Biochemist: The target is a chagasin domain-containing protein (proteinase inhibitor I42) from Clostridium: MNISLEGNPIASCGWEYSTKTDGIINEDYDEYITNNNGLYGSGGIYTWKFLALKEGTTEITFRYSQPWEKEKVYEIKTYICTVDKELNIFIKEKYLVILLYI

The starting binder is a nanobody: QLQLQESGPGLVKPSETLSLTCTVSGGSVSNGGFAWGWIRQPPGKGLEWIGHIYGSGSTKYNPSLENRVTISVDTSKNQFSLKLSSVTAADTAVYYCARGTIFATGPGKFKYRGQGTLVTVSS

Computed backbone of the complex, before any changes:
């Protein structure tokens, strides 16, 4: 299961993620591919591949910031990740879902 | 697949400069999405982050070592290097080259490592 996000490490910004619950999924690899072969400092795409470890649900939160000033978060992406009994991974971007449970 | 291989002398005399090279295959040292780093493990001790270089050429060093460390990149050979000056017996360690994210600040943030090379500082 892959997640891909745009970023620009030439502007000294990048993505860092955390998981709400460990042991459900694990990172297999990450990569960064520049747009336009890196010409003109145009940024690129970060890609993470995740593998299922065990049945369950977790959240993956990606934060876009600068390494020296992580408290200034420019963008946040959160994904709900569900792994079934057969170790299939289902992913959905998290929104204002709380209103559906009142 | 990304591979990292350390090379350099295994024996260095006190007060001289330790010099190591990392050859990268399956990736590019000029990739701006990553940091290219050196970590070491002295005998019987934990991993110590030495420093890293970004694809841009910017460097960051461990403050305890920064006056003795130089990390550089050779994009034509797809290599990056470590020079540690004025070595003592305390610099005897297994040295690893590694790749981390731009957020890498310690040895645990460098997931992709070489096999390591022992460097002994001795007269």
């Amino acid at each position: 299961m892959n997640i891909s996000l745009e970023g620009n490490p030439i502007a000294s910004c990048g993505w860092e993620y955390s998981t709400k619950t460990d042991g459900i999924i694990n990172e297999d690899y990450d990569e960064y591919i520049t747009n336009n072969n890196g010409l003109y400092g145009s940024g690129g795409i970060y890609t993470w591949k995740f593998l299922a470890l065990k049945e369950g649900t977790t959240e993956i939160t990606f934060r876009y910031s600068q390494p020296w000033e992580k408290e200034k978060v420019y963008e946040i992406k959160t994904y709900i990740c569900t792994v079934d009994k057969e170790l299939n991974i289902f992913i959905k971007e998290k929104y204002l879902v709380i209103l559906l449970y009142i | 697949q990304l591979q990292l291989q350390e090379s350099g002398p295994g024996l260095v005399k006190p007060s001289e400069t330790l010099s190591l090279t990392c050859t990268v295959s399956g990736g590019s040292v000029s990739n701006g999405g990553f940091a290219w780093g050196w970590i070491r493990q002295p005998p019987g001790k934990g991993l110590e982050w030495i420093g890293h270089i970004y694809g841009s050429g910017s460097t960051k060093y461990n403050p305890s070592l920064e006056n003795r460390v130089t990390i550089s990149v050779d994009t034509s050979k797809n290599q990056f290097s470590l020079k540690l000056s004025s070595v003592t017996a305390a610099d005897t360690a297994v040295y690893y080259c590694a790749r981390g994210t731009i957020f890498a600040t310690g040895p645990g943030k460098f997931k992709y490592r070489g096999q390591g090379t022992l460097v002994t500082v001795s007269s």

Where do they meet?

Structural biologist: Along the target's strands around Gly14–Tyr17 and Glu27–Tyr32, and nearby loops. Numbering is sequential, with no antibody scheme. The binder's CDR1 lies by target Tyr32. Its CDR3 covers target Pro67 and forms salt bridges from Arg99, Lys109 and Lys111 to target Asp30, Glu16 and Glu27, respectively. All structures and binding effects here are computed, not measured.

Biochemist: Binder Asn31 hydrogen-bonds to the target's Tyr32 backbone, and binder Gly33 grazes target Pro9, Tyr32 and Tyr46. Should I worry about N31S/G33I?

Structural biologist: Yes, binding is predicted to worsen, with no reliable pose. Serine may be too short or isoleucine too bulky, but this mutant can't separate them.

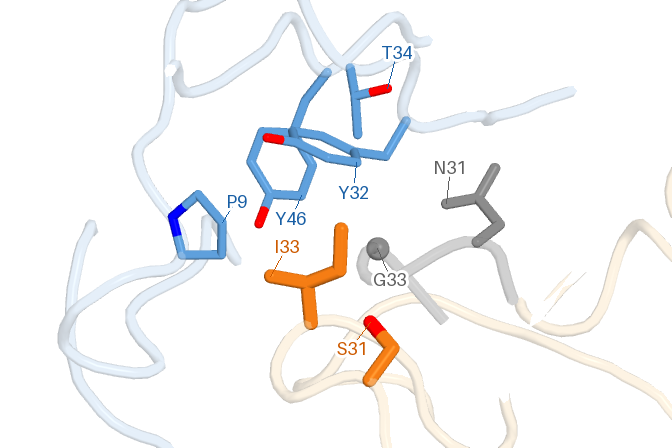
N31S/G33I near target Pro9, Tyr32 and Tyr46, with old side chains gray, new ones orange and target residues blue. The close-ups each come from a single predicted structure, whose polar contacts are dashed; the text counts only contacts that most of the models share.

Biochemist: Binder Phe34 rests on target Asp30, Glu31 and Tyr32, and binder Phe103 on target Gly14, Trp15, Glu16, Ser65, Pro67 and Lys70. Would F34Q/F103I be an upgrade?

Structural biologist: No, a predicted downgrade. The binder's placement becomes uncertain, possibly because two broad aromatic surfaces go at once.

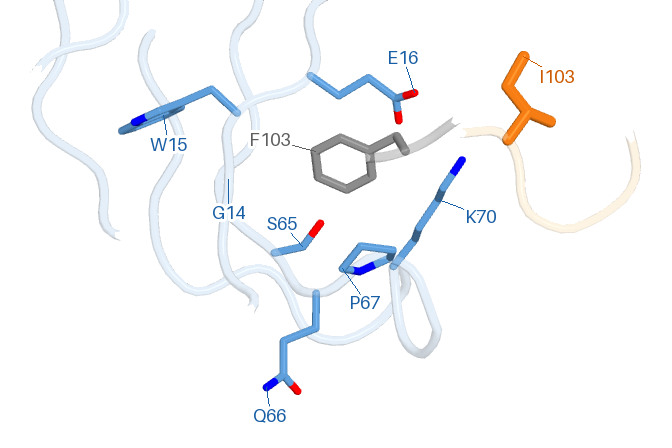
F103I overlaid on the earlier pose, near target Trp15 and Pro67.

Biochemist: Binder Tyr112, in CDR3, only brushes target Glu27 through Asp30. Does Y112R damage binding?

Structural biologist: It doesn't; predicted binding improves, and this becomes the working design. The arginine lies against target Tyr29, and its positive charge probably suits that acidic stretch.

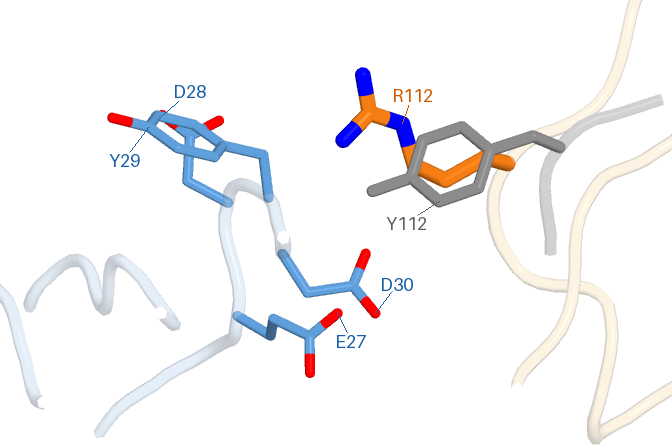
Y112R beside target Glu27, Asp28, Tyr29 and Asp30.

Biochemist: Binder Ile102 and Phe103 both touch target Pro67. What does I102L/F103V do to affinity?

Structural biologist: It sharply reduces predicted affinity, leaving no dependable pose. Both positions stay hydrophobic, which suggests that shape and size matter too.

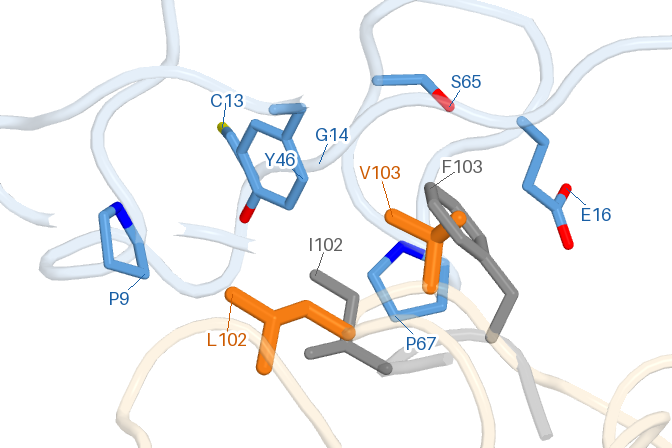
I102L/F103V near target Gly14, Glu16 and Pro67.

Biochemist: F34H changes the binder's ring against target Asp30 through Tyr32. Is binding up, down or flat?

Structural biologist: Far down in the prediction, with no trustworthy contacts to inspect. Histidine is smaller and more polar, so it may cover that strand poorly.

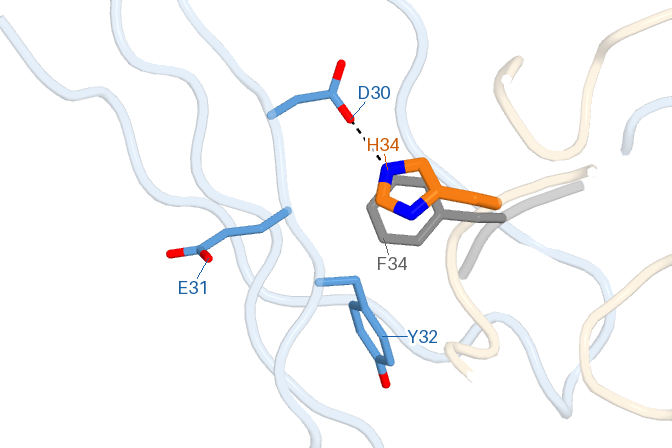
F34H beside target Asp30, Glu31 and Tyr32.

Biochemist: Binder Gly33 makes only glancing contact with target Pro9, Tyr32 and Tyr46. Is G33Q cause for concern?

Structural biologist: Yes, binding is expected to be much worse. The pose is unresolved, but there may be too little room for glutamine.

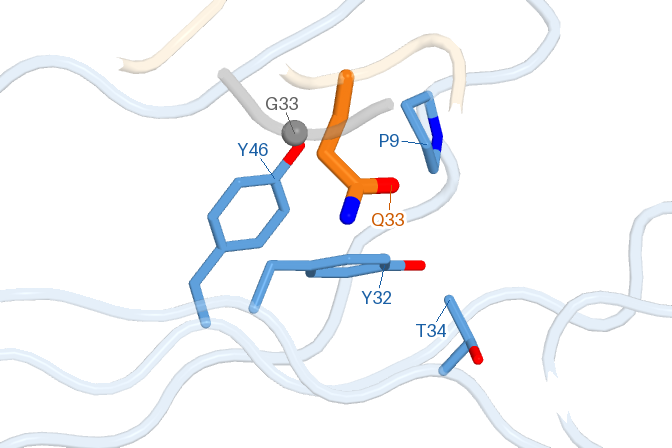
G33Q among target Pro9, Tyr32, Thr34 and Tyr46.

Biochemist: Suppose F34R replaces the binder's ring beside target Asp30 and Glu31. An upgrade?

Structural biologist: No, a large computed downgrade, without a convincing pose. Even beside acidic residues, positive charge apparently can't replace the ring's packing.

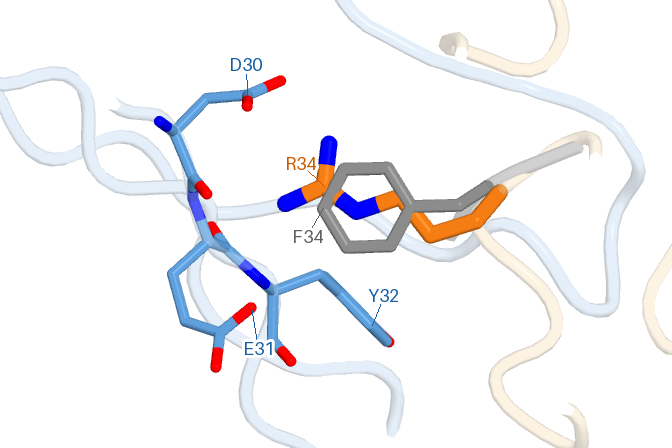
F34R overlaid on the earlier pose, beside target Asp30, Glu31 and Tyr32.

Biochemist: Binder Ile102 leans on target Pro67. Does I102M harm binding?

Structural biologist: It does; modelled binding suffers, and the new contacts are uncertain. Flexible methionine may fit the proline less snugly than branched isoleucine.

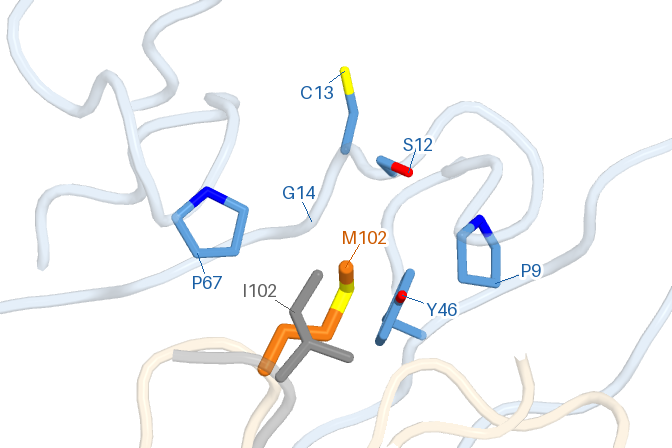
I102M near target Cys13, Gly14 and Pro67.

Biochemist: N31S alone removes the binder amide found at the target's Tyr32 backbone. What happens to affinity?

Structural biologist: Predicted affinity falls steeply, and no clear pose emerges. Serine can form hydrogen bonds, but perhaps can't reach that backbone.

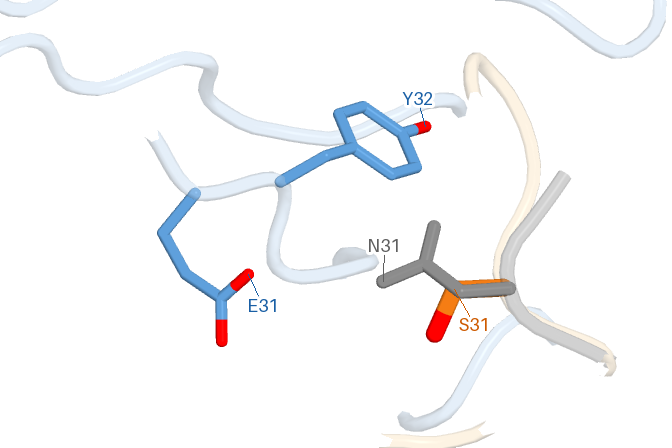
N31S overlaid on the earlier pose, beside target Glu31 and Tyr32.

Biochemist: G33N replaces the binder glycine that skims target Pro9, Tyr32 and Tyr46. Up, down or flat?

Structural biologist: Predicted binding is well down, with no settled placement. Though shorter than glutamine, asparagine may still be too large or polar here.

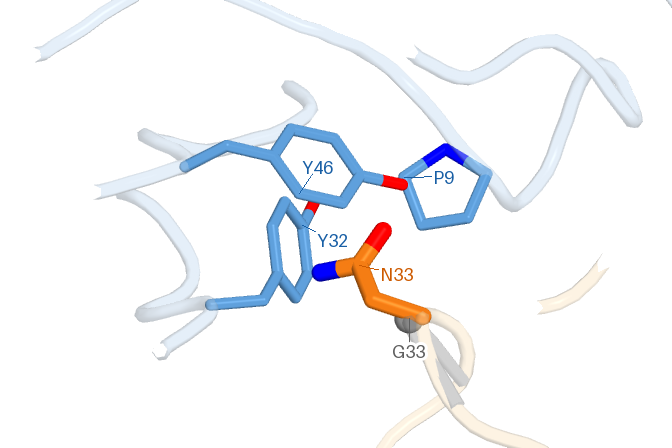
G33N overlaid on the earlier pose, near target Pro9, Tyr32 and Tyr46.

Biochemist: Binder Phe103 spans the target's surface from Trp15 to Pro67. Should F103G worry me?

Structural biologist: Yes, much weaker binding is predicted, and the pose is unreliable. Glycine removes the side chain and loosens the loop, and either could contribute.

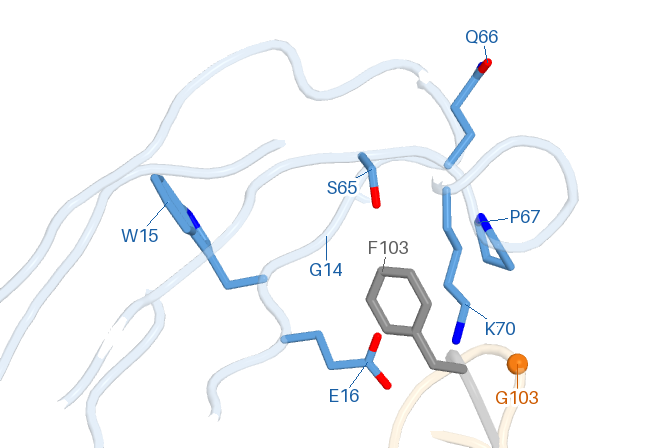
F103G overlaid on the earlier pose, near target Trp15, Ser65 and Pro67.

Biochemist: Binder Thr101 grazes target Asp30, and binder Arg112 contacts target Tyr29. Would T101N/R112Y be a step up?

Structural biologist: No, a predicted step down, with no firm pose. Undoing the earlier arginine substitution is a plausible cause, though T101N may contribute.

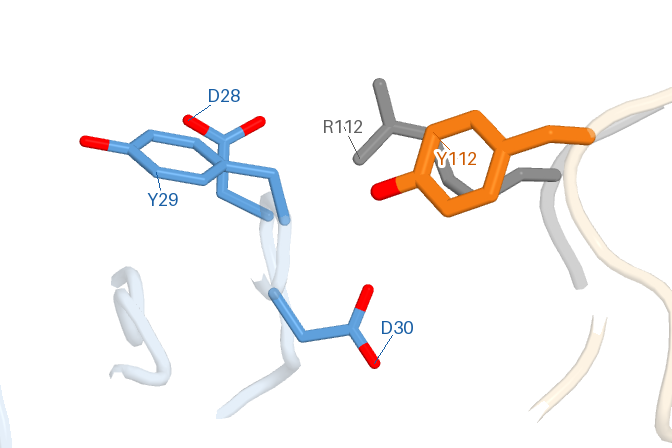
R112Y beside target Asp28, Tyr29 and Asp30.

Biochemist: Binder Gly32 in CDR1 just reaches target Pro9, while binder Gly108 in CDR3 has no consistent contact. Does G32L/G108E damage binding?

Structural biologist: It doesn't; computed binding improves, and both substitutions join the working design. The leucine settles against target Pro9 and Ile10, while the glutamate finds no steady partner. Added hydrophobic contact is the likelier explanation, but neither substitution appears alone.

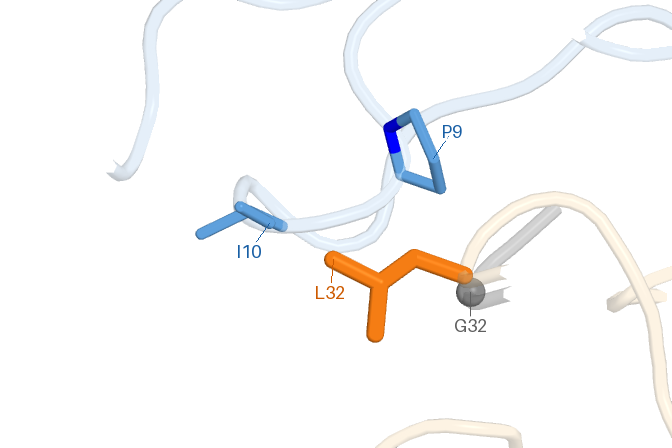
G32L beside target Pro9 and Ile10.

Biochemist: What does I102H do to affinity, given that binder Ile102 sits on target Pro67?

Structural biologist: It greatly lowers expected affinity and leaves the pose in doubt. A polar ring is presumably a poor replacement for compact hydrocarbon here.

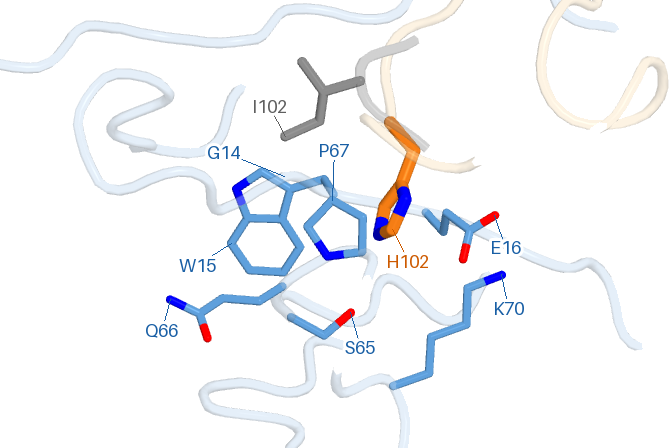
I102H near target Trp15, Ser65 and Pro67.

Biochemist: Binder Phe34 still lies along target Asp30 through Tyr32. Up, down or flat for F34R in this working design?

Structural biologist: Predicted binding is again far down, without a credible pose. The neighbouring leucine apparently can't compensate for losing the ring.

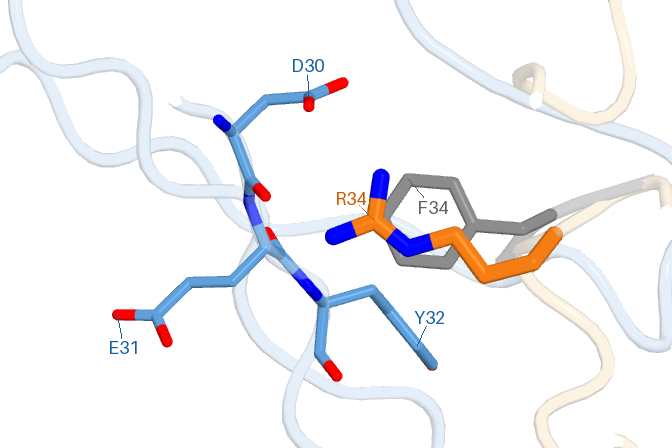
F34R overlaid on the earlier pose, alongside target Asp30, Glu31 and Tyr32.

Biochemist: Binder Gly33 lightly touches target Pro9, Tyr32 and Tyr46. Should I worry about G33A?

Structural biologist: No, it's predicted to enhance binding, and it joins the working design. The alanine nestles against target Tyr32 and Tyr46, suggesting room for a methyl group where larger side chains fared badly. The gain comes although binder Phe34 loses contact with target Asp30, and binder Lys109 loses its salt bridge to target Glu16.

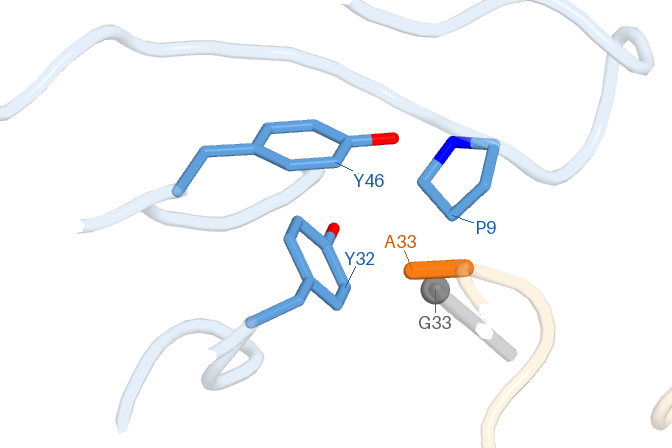
G33A among target Pro9, Tyr32 and Tyr46.

Biochemist: Suppose F103T replaces the binder's ring against target Trp15, Pro67 and their neighbours. Is that an upgrade?

Structural biologist: No, a major predicted downgrade, with no well-defined pose. Small, polar threonine probably leaves much of that patch uncovered.

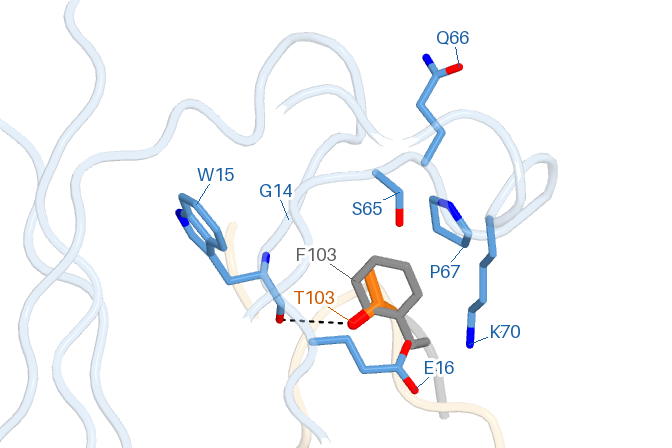
F103T near target Trp15, Glu16, Ser65 and Pro67.

Biochemist: Binder Phe34 now touches target Glu31 and Tyr32. Binder Arg112, still against target Tyr29, by now also forms salt bridges with target Glu27 and Asp30 and a hydrogen bond to the Asp28 backbone. Does F34N/R112H hurt?

Structural biologist: It does; modelled binding suffers badly. The asparagine has no lasting contact, and the histidine keeps only target Tyr29. Binder Ala33 and Arg99 gain packing against target Pro9 and Asp30, respectively, but that seems too little to offset losing both the ring and the charge. I can't apportion the loss between them.

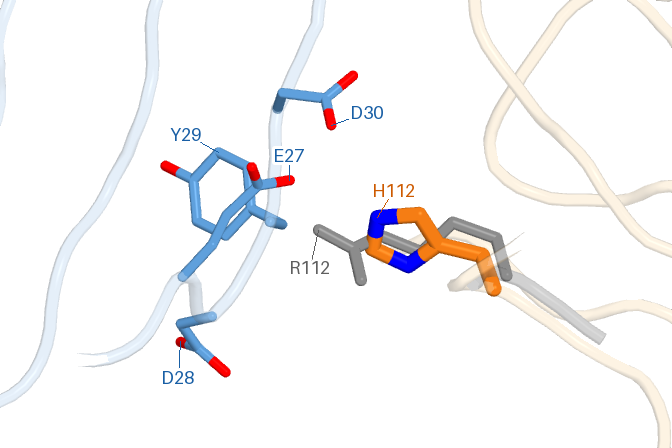
R112H beside target Glu27, Asp28, Tyr29 and Asp30.

Biochemist: F103Y adds a hydroxyl to the binder ring touching target Gly14, Trp15, Glu16, Ser65, Pro67 and Lys70. What does that do to affinity?

Structural biologist: It greatly reduces predicted affinity. Yet the tyrosine hydrogen-bonds to the target's Gly14 and Ser65 backbones and Ser65 side chain, and among its partners loses only Trp15. Binder Lys109 also regains its bridge to target Glu16, and binder Ala33 picks up target Pro9. These contacts don't explain the drop, though burying a hydroxyl may cost more than its hydrogen bonds repay.

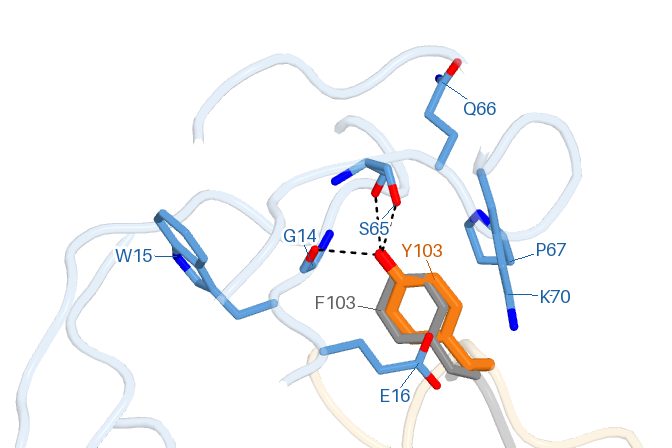
F103Y among target Gly14, Trp15, Ser65 and Pro67.

Biochemist: Which design comes out best overall?

Structural biologist: The one carrying G32L/G33A/G108E/Y112R: QLQLQESGPGLVKPSETLSLTCTVSGGSVSNLAFAWGWIRQPPGKGLEWIGHIYGSGSTKYNPSLENRVTISVDTSKNQFSLKLSSVTAADTAVYYCARGTIFATGPEKFKRRGQGTLVTVSS

It is predicted to bind far better than the start, with moderate confidence in the modelled interface.

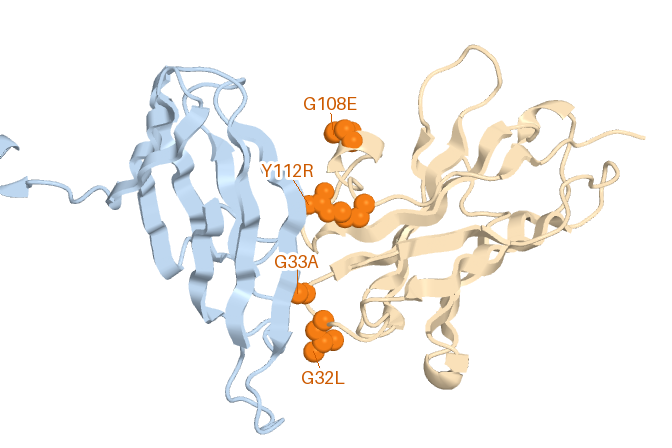
The final complex, with the target pale blue, the binder pale orange and side chains that differ from the start as orange spheres.

Biochemist: So what does this target want from a binder?

Structural biologist: In the binder's CDR1, the predictions favor Asn31 for reaching the target's Tyr32 backbone, a small Ala33 against target Tyr32 and Tyr46, and Phe34 over target Glu31 and Tyr32. Hydrophobic Leu32 on the binder appears to suit target Pro9 and Ile10, though it comes paired with G108E.

In CDR3, they favor branched Ile102 against target Pro67, and Phe103 across the target patch around Trp15 and Pro67. Binder Arg112 suits the acidic strand, where binder Arg99, never varied, also pairs with target Asp30.

They argue against shortening binder residue 31, putting large or polar side chains at 33, or replacing Ile102 with methionine or histidine. They also disfavor giving up either phenylalanine, even for a complementary charge or extra hydrogen bonds.